The target is DNA-directed RNA polymerase subunit Rpo11 from Thermoplasmata.

Target sequence: MMEGKVLKEKAKELETEVDEKNETILNTLKERLLRYESVSYVECSKEHPLLSRPRIYVRVNEGKPRDIVVKALRDLQKEFKSFREQIEKKK

Starting nanobody, numbered sequentially along the chain: QVQLQESGGGLVQPGGSLRLSCSASGSDFRILKMGWYRQALGKQRELVANINDLGQAYYIDSVKGRFTISRDNAKNMVYLQMNSLKPEDTAVYFCNANTVPPSGSLGSGEYWGQGTQVTVSS

Co-folded model of the target and the binder:
Amino acid sequence: MMEGKVLKEKAKELETEVDEKNETILNTLKERLLRYESVSYVECSKEHPLLSRPRIYVRVNEGKPRDIVVKALRDLQKEFKSFREQIEKKK
Amino acid sequence: QVQLQESGGGLVQPGGSLRLSCSASGSDFRILKMGWYRQALGKQRELVANINDLGQAYYIDSVKGRFTISRDNAKNMVYLQMNSLKPEDTAVYFCNANTVPPSGSLGSGEYWGQGTQVTVSS
């Protein structure tokens, strides 16, 4: 389960730490965020490559960045739930 | 890596038009969002327009109705058609791309061109 801690929030910007180390999952989140019309920039980074938790930075043109990040996370959770249920349905 | 190259800048009279082009070259990246930013002398760089890989565009208010961004995903090109140009549109225009980096990395996924000068003056 991915959890986050908000580090900085402004009207059109959000920076958060995430408790997710899988870079493929983080890049999937970046891709989903960048496809929203209202999102202008997304970056995932680590302050220290081996010791720090990743950070996600989002800048939006419209709306609230927190709402858009929550929506993207919910969509990812639904996909993982659907996939898990398919695996759990043994043939 | 992605490399971005702008073209199409120049000198034009007020009310005129210019078409900026930006080509993206490179391998192993997916370009999710491309855009144009501008920086006037003595000012901070600002977004002008961007467009995602589904063709959905965003414009700042000062250019709505005058500028049109478009993209050709097959050629990794983005264009900015600038009509009804005003002196306040004078700036260096930069192409920008947001990409998903290669698998197994988080590194920077944002790339910038070198810029092309647009001057609107009588």

Every structure and every effect on binding described here comes from computation, not experiment.

## Round 1: position 104

The first substitution is G to R at position 104, in the binder's CDR3, where the glycine only grazes target E23. Scoring places the variant about level with the starting design in predicted binding.

R104 merely brushes target N27, and binder D53 comes close to the like charge of target E31. The arginine finds no acidic partner, which may be why it adds nothing. The starting sequence remains the working design.

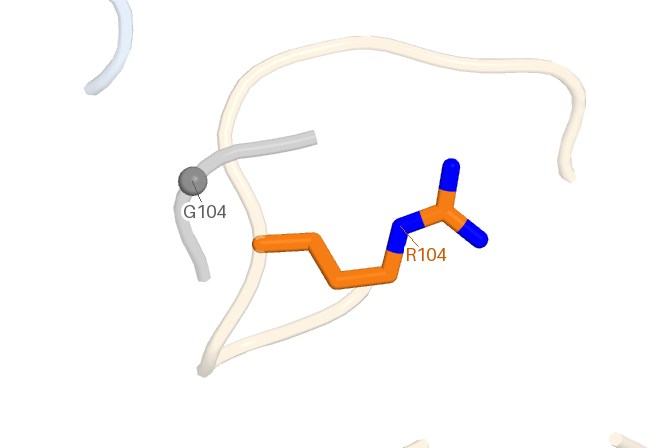
G to R at position 104, with the old binder laid onto the new pose, the old side chain gray and the new one orange; target residues, blue in close-ups, are too distant to be drawn here. Dashes in these pictures mark polar contacts in a single prediction; the text goes by what most predictions agree on, which may be fewer bonds.

## Round 2: positions 52 and 99

This round combines N to F at position 52 (CDR2) with T to Y at position 99 (CDR3). N52 hydrogen-bonds to the backbone of target R35, and the backbone of T99 bonds to target K30. Predicted binding strength seems lower than for the working design.

The variant cannot be placed reliably on the target. Phenylalanine cannot make asparagine's side-chain hydrogen bond, and either ring might crowd the interface, but the effects cannot be separated. Both substitutions are dropped.

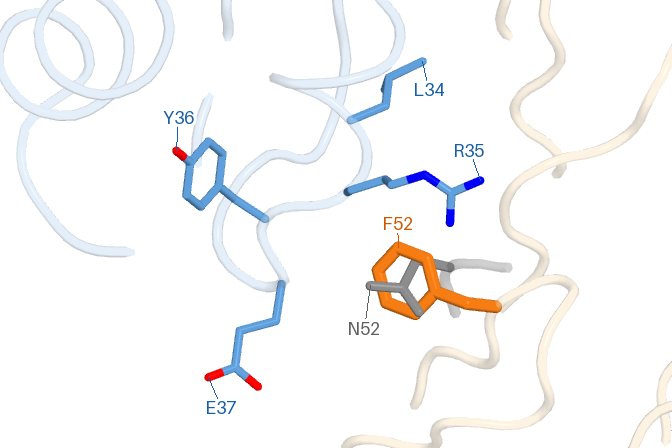
N to F at position 52, with target L34, R35, Y36 and E37.

## Round 3: position 101

Next comes P to M at position 101, where the CDR3 proline lightly touches target N27. The substitution makes predicted binding little different.

M101 has no lasting contact with the target, although binder G107 gains a backbone-to-backbone hydrogen bond with target C44. Position 101 appears peripheral, and the proline stays.

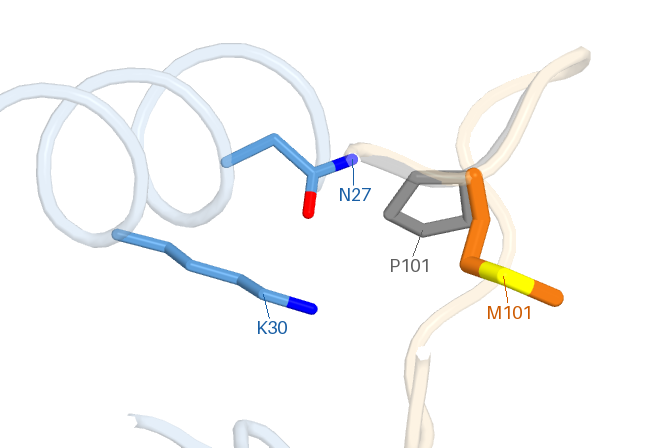
P to M at position 101, with target N27 and K30.

## Round 4: position 103

The substitution is S to R at position 103, a CDR3 residue with no steady target contact. The computed interface is likely about as good as that of the working design.

R103 also fails to engage the target, and binder V100 loses its packing against target N27. A charge without a partner probably has little to offer, and the arginine is not kept.

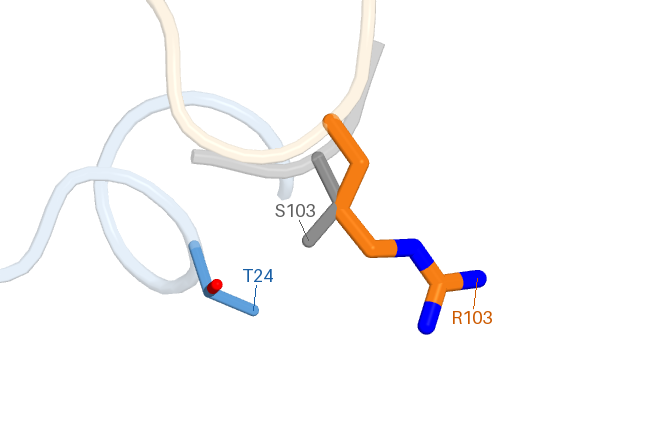
S to R at position 103, with target T24.

## Round 5: position 101

The proline that skims target N27 is replaced again, with P to L at position 101. If this substitution is introduced, binding is expected to stay about the same.

L101 only grazes target N27 and K30. Like methionine, it probably buries too little hydrophobic surface to matter. The working design is unchanged.

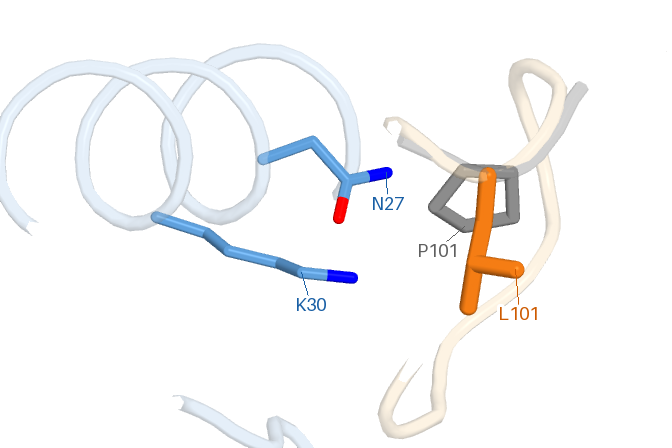
P to L at position 101, with target N27 and K30.

## Round 6: position 103

This round makes S to D at position 103, where the serine has no regular partner on the target. Scoring places the variant above the working design in predicted binding.

D103 makes no steady contact either, but the backbone of binder G104 now hydrogen-bonds to target N27, and binder G107 pairs backbone to backbone with target C44. Aspartate may favor a loop shape that serine and arginine do not. The C44 bond alone is an unlikely explanation, since it also appears in round 3 without benefit. D103 enters the working design.

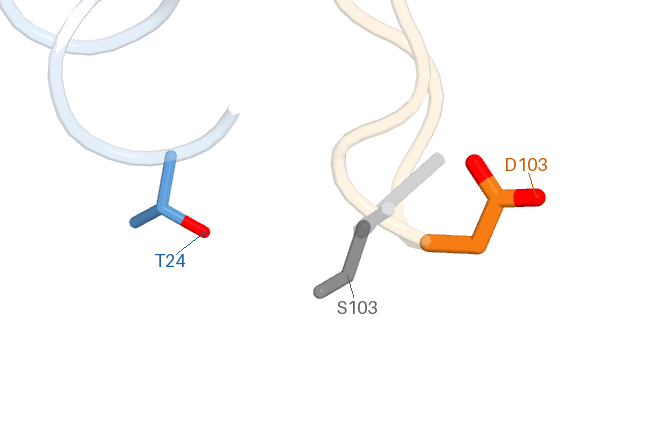
S to D at position 103, with target T24.

## Round 7: positions 52 and 57

Two CDR2 substitutions come together: N to D at position 52 and A to E at position 57. N52 rests against target R35 and bonds to its backbone, while A57 just reaches target E37. Modelled binding strength seems lower than for the working design.

D52 loses the hydrogen bond and only brushes R35, E57 stays at the fringe of E37, and binder K33 loses its packing with target L34. Aspartate lacks asparagine's hydrogen-bond donor, and glutamate may be repelled by E37. Either could be responsible, and neither is kept.

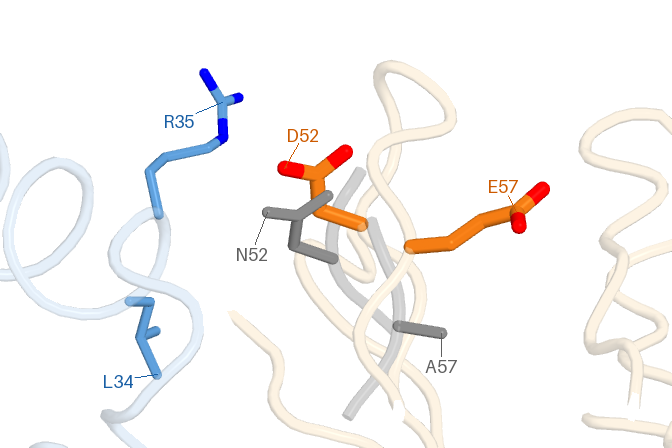
N to D at position 52 and A to E at position 57, with target L34 and R35.

## Round 8: position 54

The substitution is L to Y at position 54, where the CDR2 leucine lies against target R35. It makes predicted binding weaker.

Y54 keeps that packing and adds a hydrogen bond to R35, while binder V100 loses contact with target K30. An extra hydrogen bond is no guarantee of improvement, perhaps because the larger ring disturbs the fit. Leucine stays.

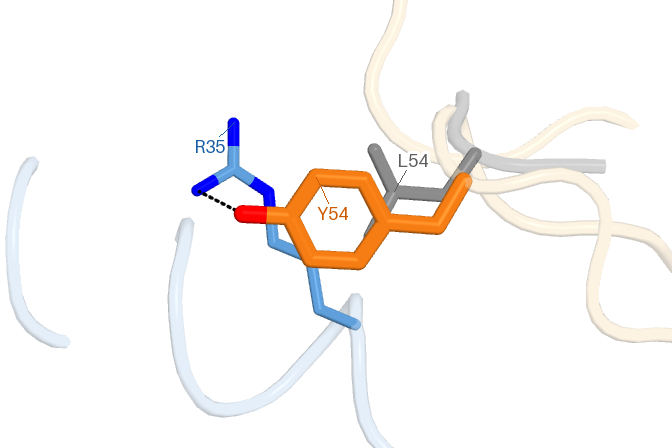
L to Y at position 54, with target R35.

## Round 9: positions 29 and 98

This round pairs F to Y at position 29 (CDR1) with N to L at position 98 (CDR3). F29 has no steady target contact, whereas N98 sits against target L34 and Y41. The computed interface is likely better than that of the working design.

Y29 remains out of steady contact, and L98 meets the same two target residues. Leucine plausibly suits this hydrophobic patch better than a polar amide does, but neither substitution is tested alone. Both are carried forward.

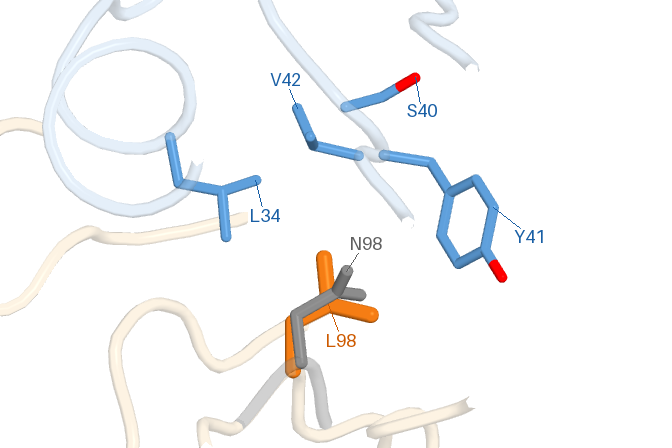
N to L at position 98, with target L34, S40, Y41 and V42.

## Round 10: positions 33 and 58

The substitutions are K to F at position 33 (CDR1) and Y to S at position 58 (CDR2). K33 hydrogen-bonds to the backbones of target L34, Y36 and V39, and Y58 leans on target N61 and E62. If both are introduced, binding is expected to weaken greatly.

No dependable binding pose emerges. Lysine's ammonium group can donate hydrogen bonds to a cluster of backbone carbonyls, which phenylalanine cannot do. That is a plausible cause, though losing the tyrosine ring may contribute. Both are discarded.

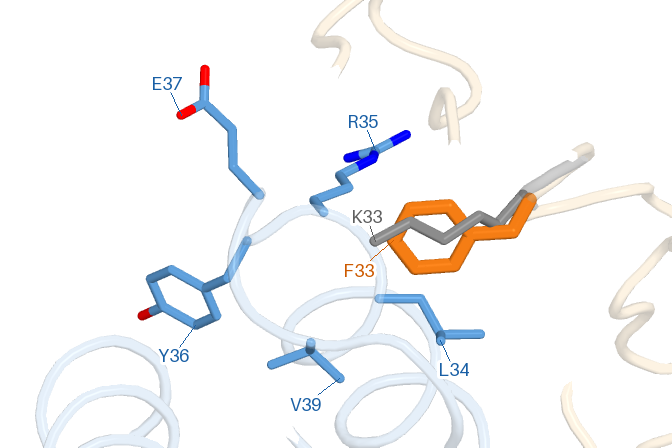
K to F at position 33, with the variant laid onto the earlier design's pose, showing target L34, R35, Y36, E37 and V39.

## Round 11: position 54

L to Y at position 54 returns, now alongside Y29 and L98, with the leucine still resting on target R35. Scoring places the variant below the working design in predicted binding.

Y54 contacts R35, this time without a hydrogen bond. The same result in two backgrounds suggests that leucine fits here better, although the contacts do not show why. L54 is retained.

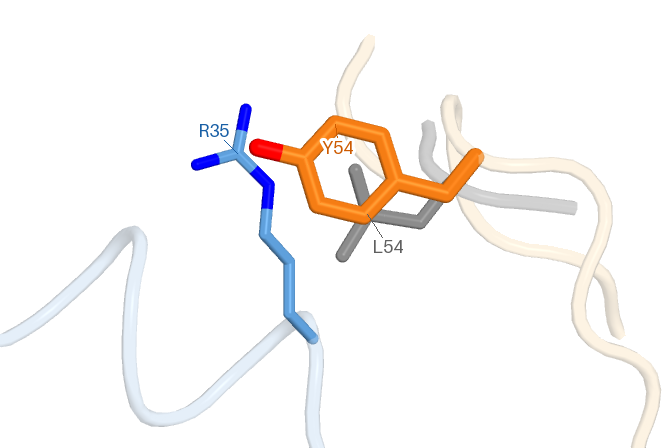
L to Y at position 54, with target R35.

## Round 12: position 107

The substitution is G to E at position 107, in CDR3, where the glycine backbone hydrogen-bonds to the backbone of target C44. Predicted binding strength seems lower than for the working design.

The backbone of E107 bonds to target K30 instead, and binder Y58 gains contact with target E37. Glycine may let the loop approach the target's strand more closely than a residue with a side chain can. It stays.

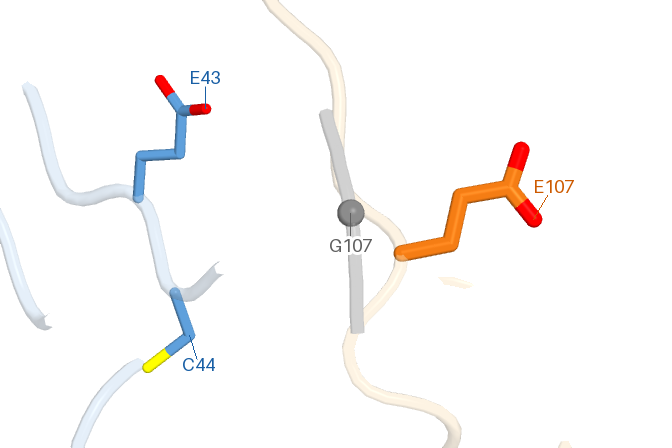
G to E at position 107, with target E43 and C44.

## Round 13: position 102

Next is P to A at position 102, a CDR3 residue without steady target contact. This makes predicted binding stronger.

A102 has no steady contact either, but the interface shifts elsewhere. Binder Y37, in the framework, hydrogen-bonds to target N61, and binder N50 bonds to the backbone of target E37. Binder Y58 moves from target N61 and E62 to E37, while binder L98 leaves target Y41. Removing proline's rigid ring may let the loop, and the nanobody with it, settle differently. A102 joins the working design.

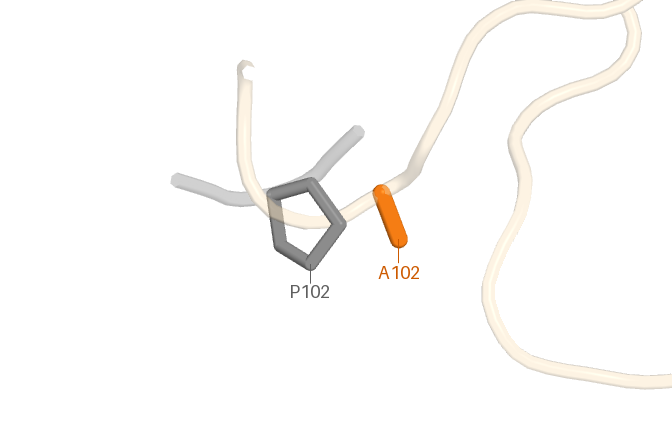
P to A at position 102, with no target residue close enough to be drawn.

## Round 14: position 33

This round makes K to E at position 33, replacing the lysine that bonds to the backbones of target L34, Y36 and V39. The computed interface is likely far worse than that of the working design.

As in round 10, the variant has no reliable pose, but here position 33 is the only change. A carboxylate cannot donate hydrogen bonds and would face the partial negative charges of carbonyl oxygens. Both results fit K33 acting as an anchor, and it is kept.

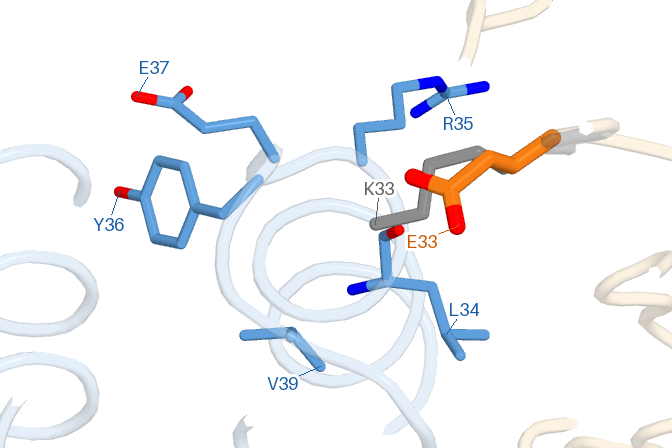
K to E at position 33, with the variant laid onto the earlier design's pose, showing target L34, R35, Y36, E37 and V39.

## Round 15: position 58

The substitution is Y to N at position 58, where the tyrosine now lies against target E37. If it is introduced, binding is expected to stay about the same.

N58 keeps the contact with E37, so the ring appears dispensable in this pose. That points further toward position 33 as the main problem in round 10. The working design keeps Y58.

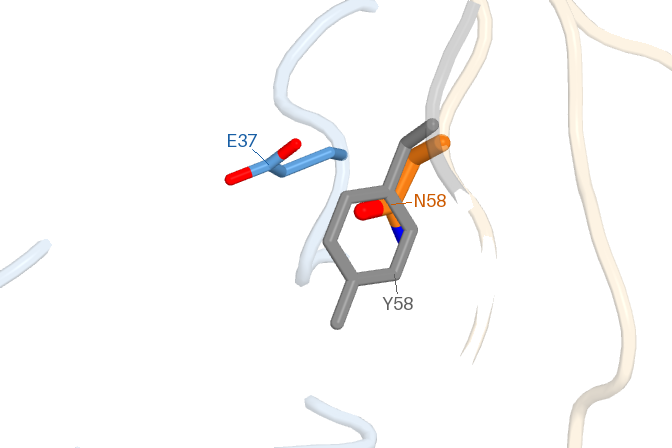
Y to N at position 58, with target E37.

## Round 16: position 107

Here the substitution is G to L at position 107, whose backbone in the current working design hydrogen-bonds to target K30. Scoring places the variant far below the working design in predicted binding.

L107 only skims target K30 and C44. The bonds from binder Y37 to target N61 and from binder N50 to target E37 disappear, and binder L98 slides from target S40 to Y41. Binder S105 and L106 gain contacts with target N27 and L26, respectively, which evidently do not compensate. As with glutamate, a side chain here probably displaces the loop, so glycine is retained.

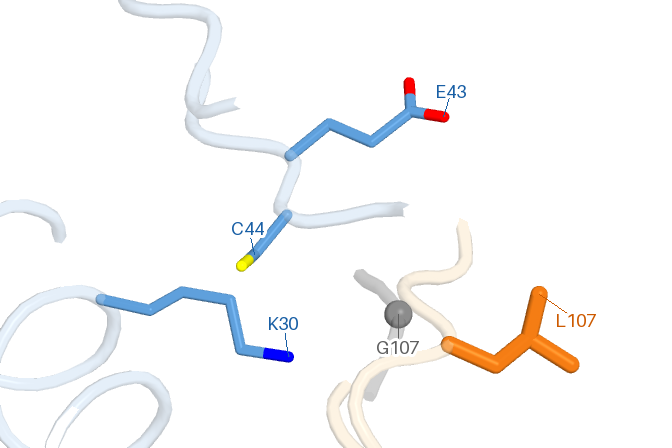
G to L at position 107, with target K30, E43 and C44.

## Round 17: position 52

The substitution is N to R at position 52, where asparagine nestles against target R35 and bonds to its backbone. Modelled binding strength seems far lower than for the working design.

R52 preserves both interactions, although binder L54 loses its contact with R35. That alone hardly explains so large a drop. A long, positive side chain beside the target's arginine may bring both crowding and repulsion. N52 stays.

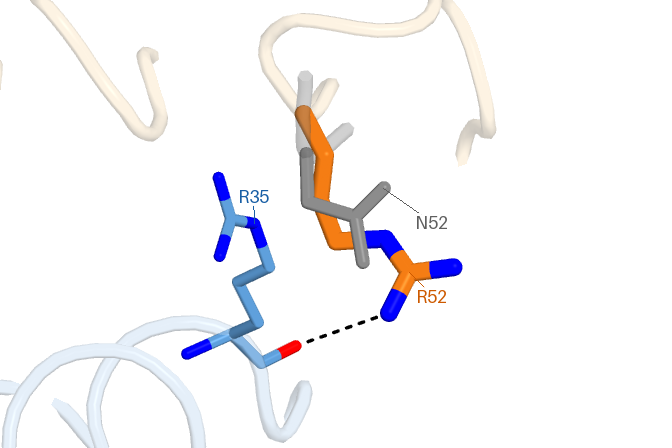
N to R at position 52, with target R35.

## Round 18: positions 98 and 107

This round combines L to I at position 98 with G to R at position 107. L98 contacts target L34 and S40, and the backbone of G107 bonds to target K30. Together the substitutions make predicted binding weaker.

I98 lies against target L34 and Y41, while R107 only brushes target K30 and C44. Binder L106 gains packing with target L26 and a backbone bond to K30, but binder Y37 loses its bond to target N61. The result fits a preference for glycine at 107, though isoleucine's share is unknown. Neither is kept.

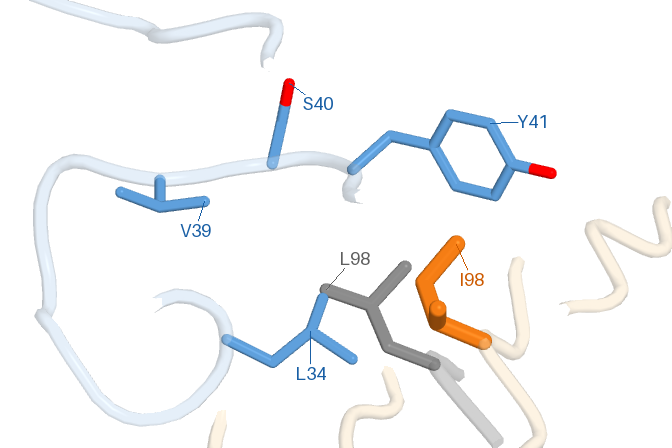
L to I at position 98, with target L34, V39, S40 and Y41.

## What the predictions favor

The best design is the one from round 13, carrying F to Y at position 29, N to L at position 98, P to A at position 102 and S to D at position 103. It is predicted to bind far better than the starting nanobody, with moderate confidence in its modelled interface.

Final sequence: QVQLQESGGGLVQPGGSLRLSCSASGSDYRILKMGWYRQALGKQRELVANINDLGQAYYIDSVKGRFTISRDNAKNMVYLQMNSLKPEDTAVYFCNALTVPADGSLGSGEYWGQGTQVTVSS

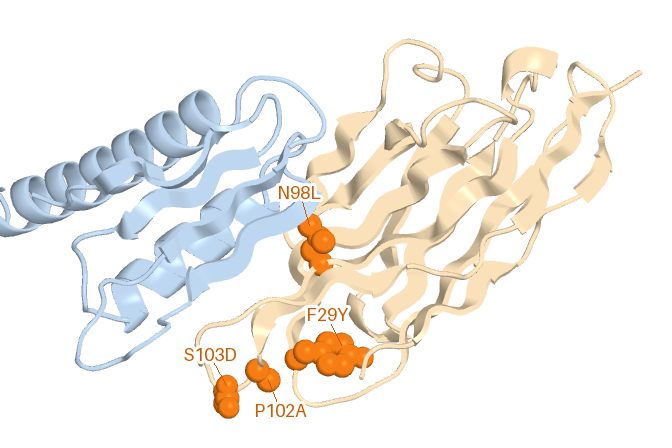
The whole final complex, with the target pale blue, the binder pale orange and the side chains that differ from the start as orange spheres.

The predictions favor compatible hydrogen-bond donors facing the target's backbone from L34 to V39. Binder K33 is the clearest anchor, joined by the compact, neutral N52 and by N50. Around target R35, leucine is preferred to tyrosine at binder position 54, and binder D53 supplies a salt bridge. Binder L32 and L98 cover target L34, where hydrophobic side chains appear to suit.

The modelled interface also includes salt bridges from binder R30 to target E31 and from binder E110 to target R59. Hydrogen bonds link binder Y37 to target N61 and binder S108 to the strand from Y41 to E43, while binder L106 lies against target E23, C44 and K46. None of these binder positions is varied, so their importance is untested.

In CDR3, the predictions favor alanine at 102, aspartate at 103 and glycine at 107, probably for the loop shape they allow. Positions 58, 101 and 104 tolerate the single substitutions tried without gaining from them. What the predictions advise against is removing the lysine at 33, putting bulk or charge at 52, placing tyrosine at 54, and adding a side chain at 107.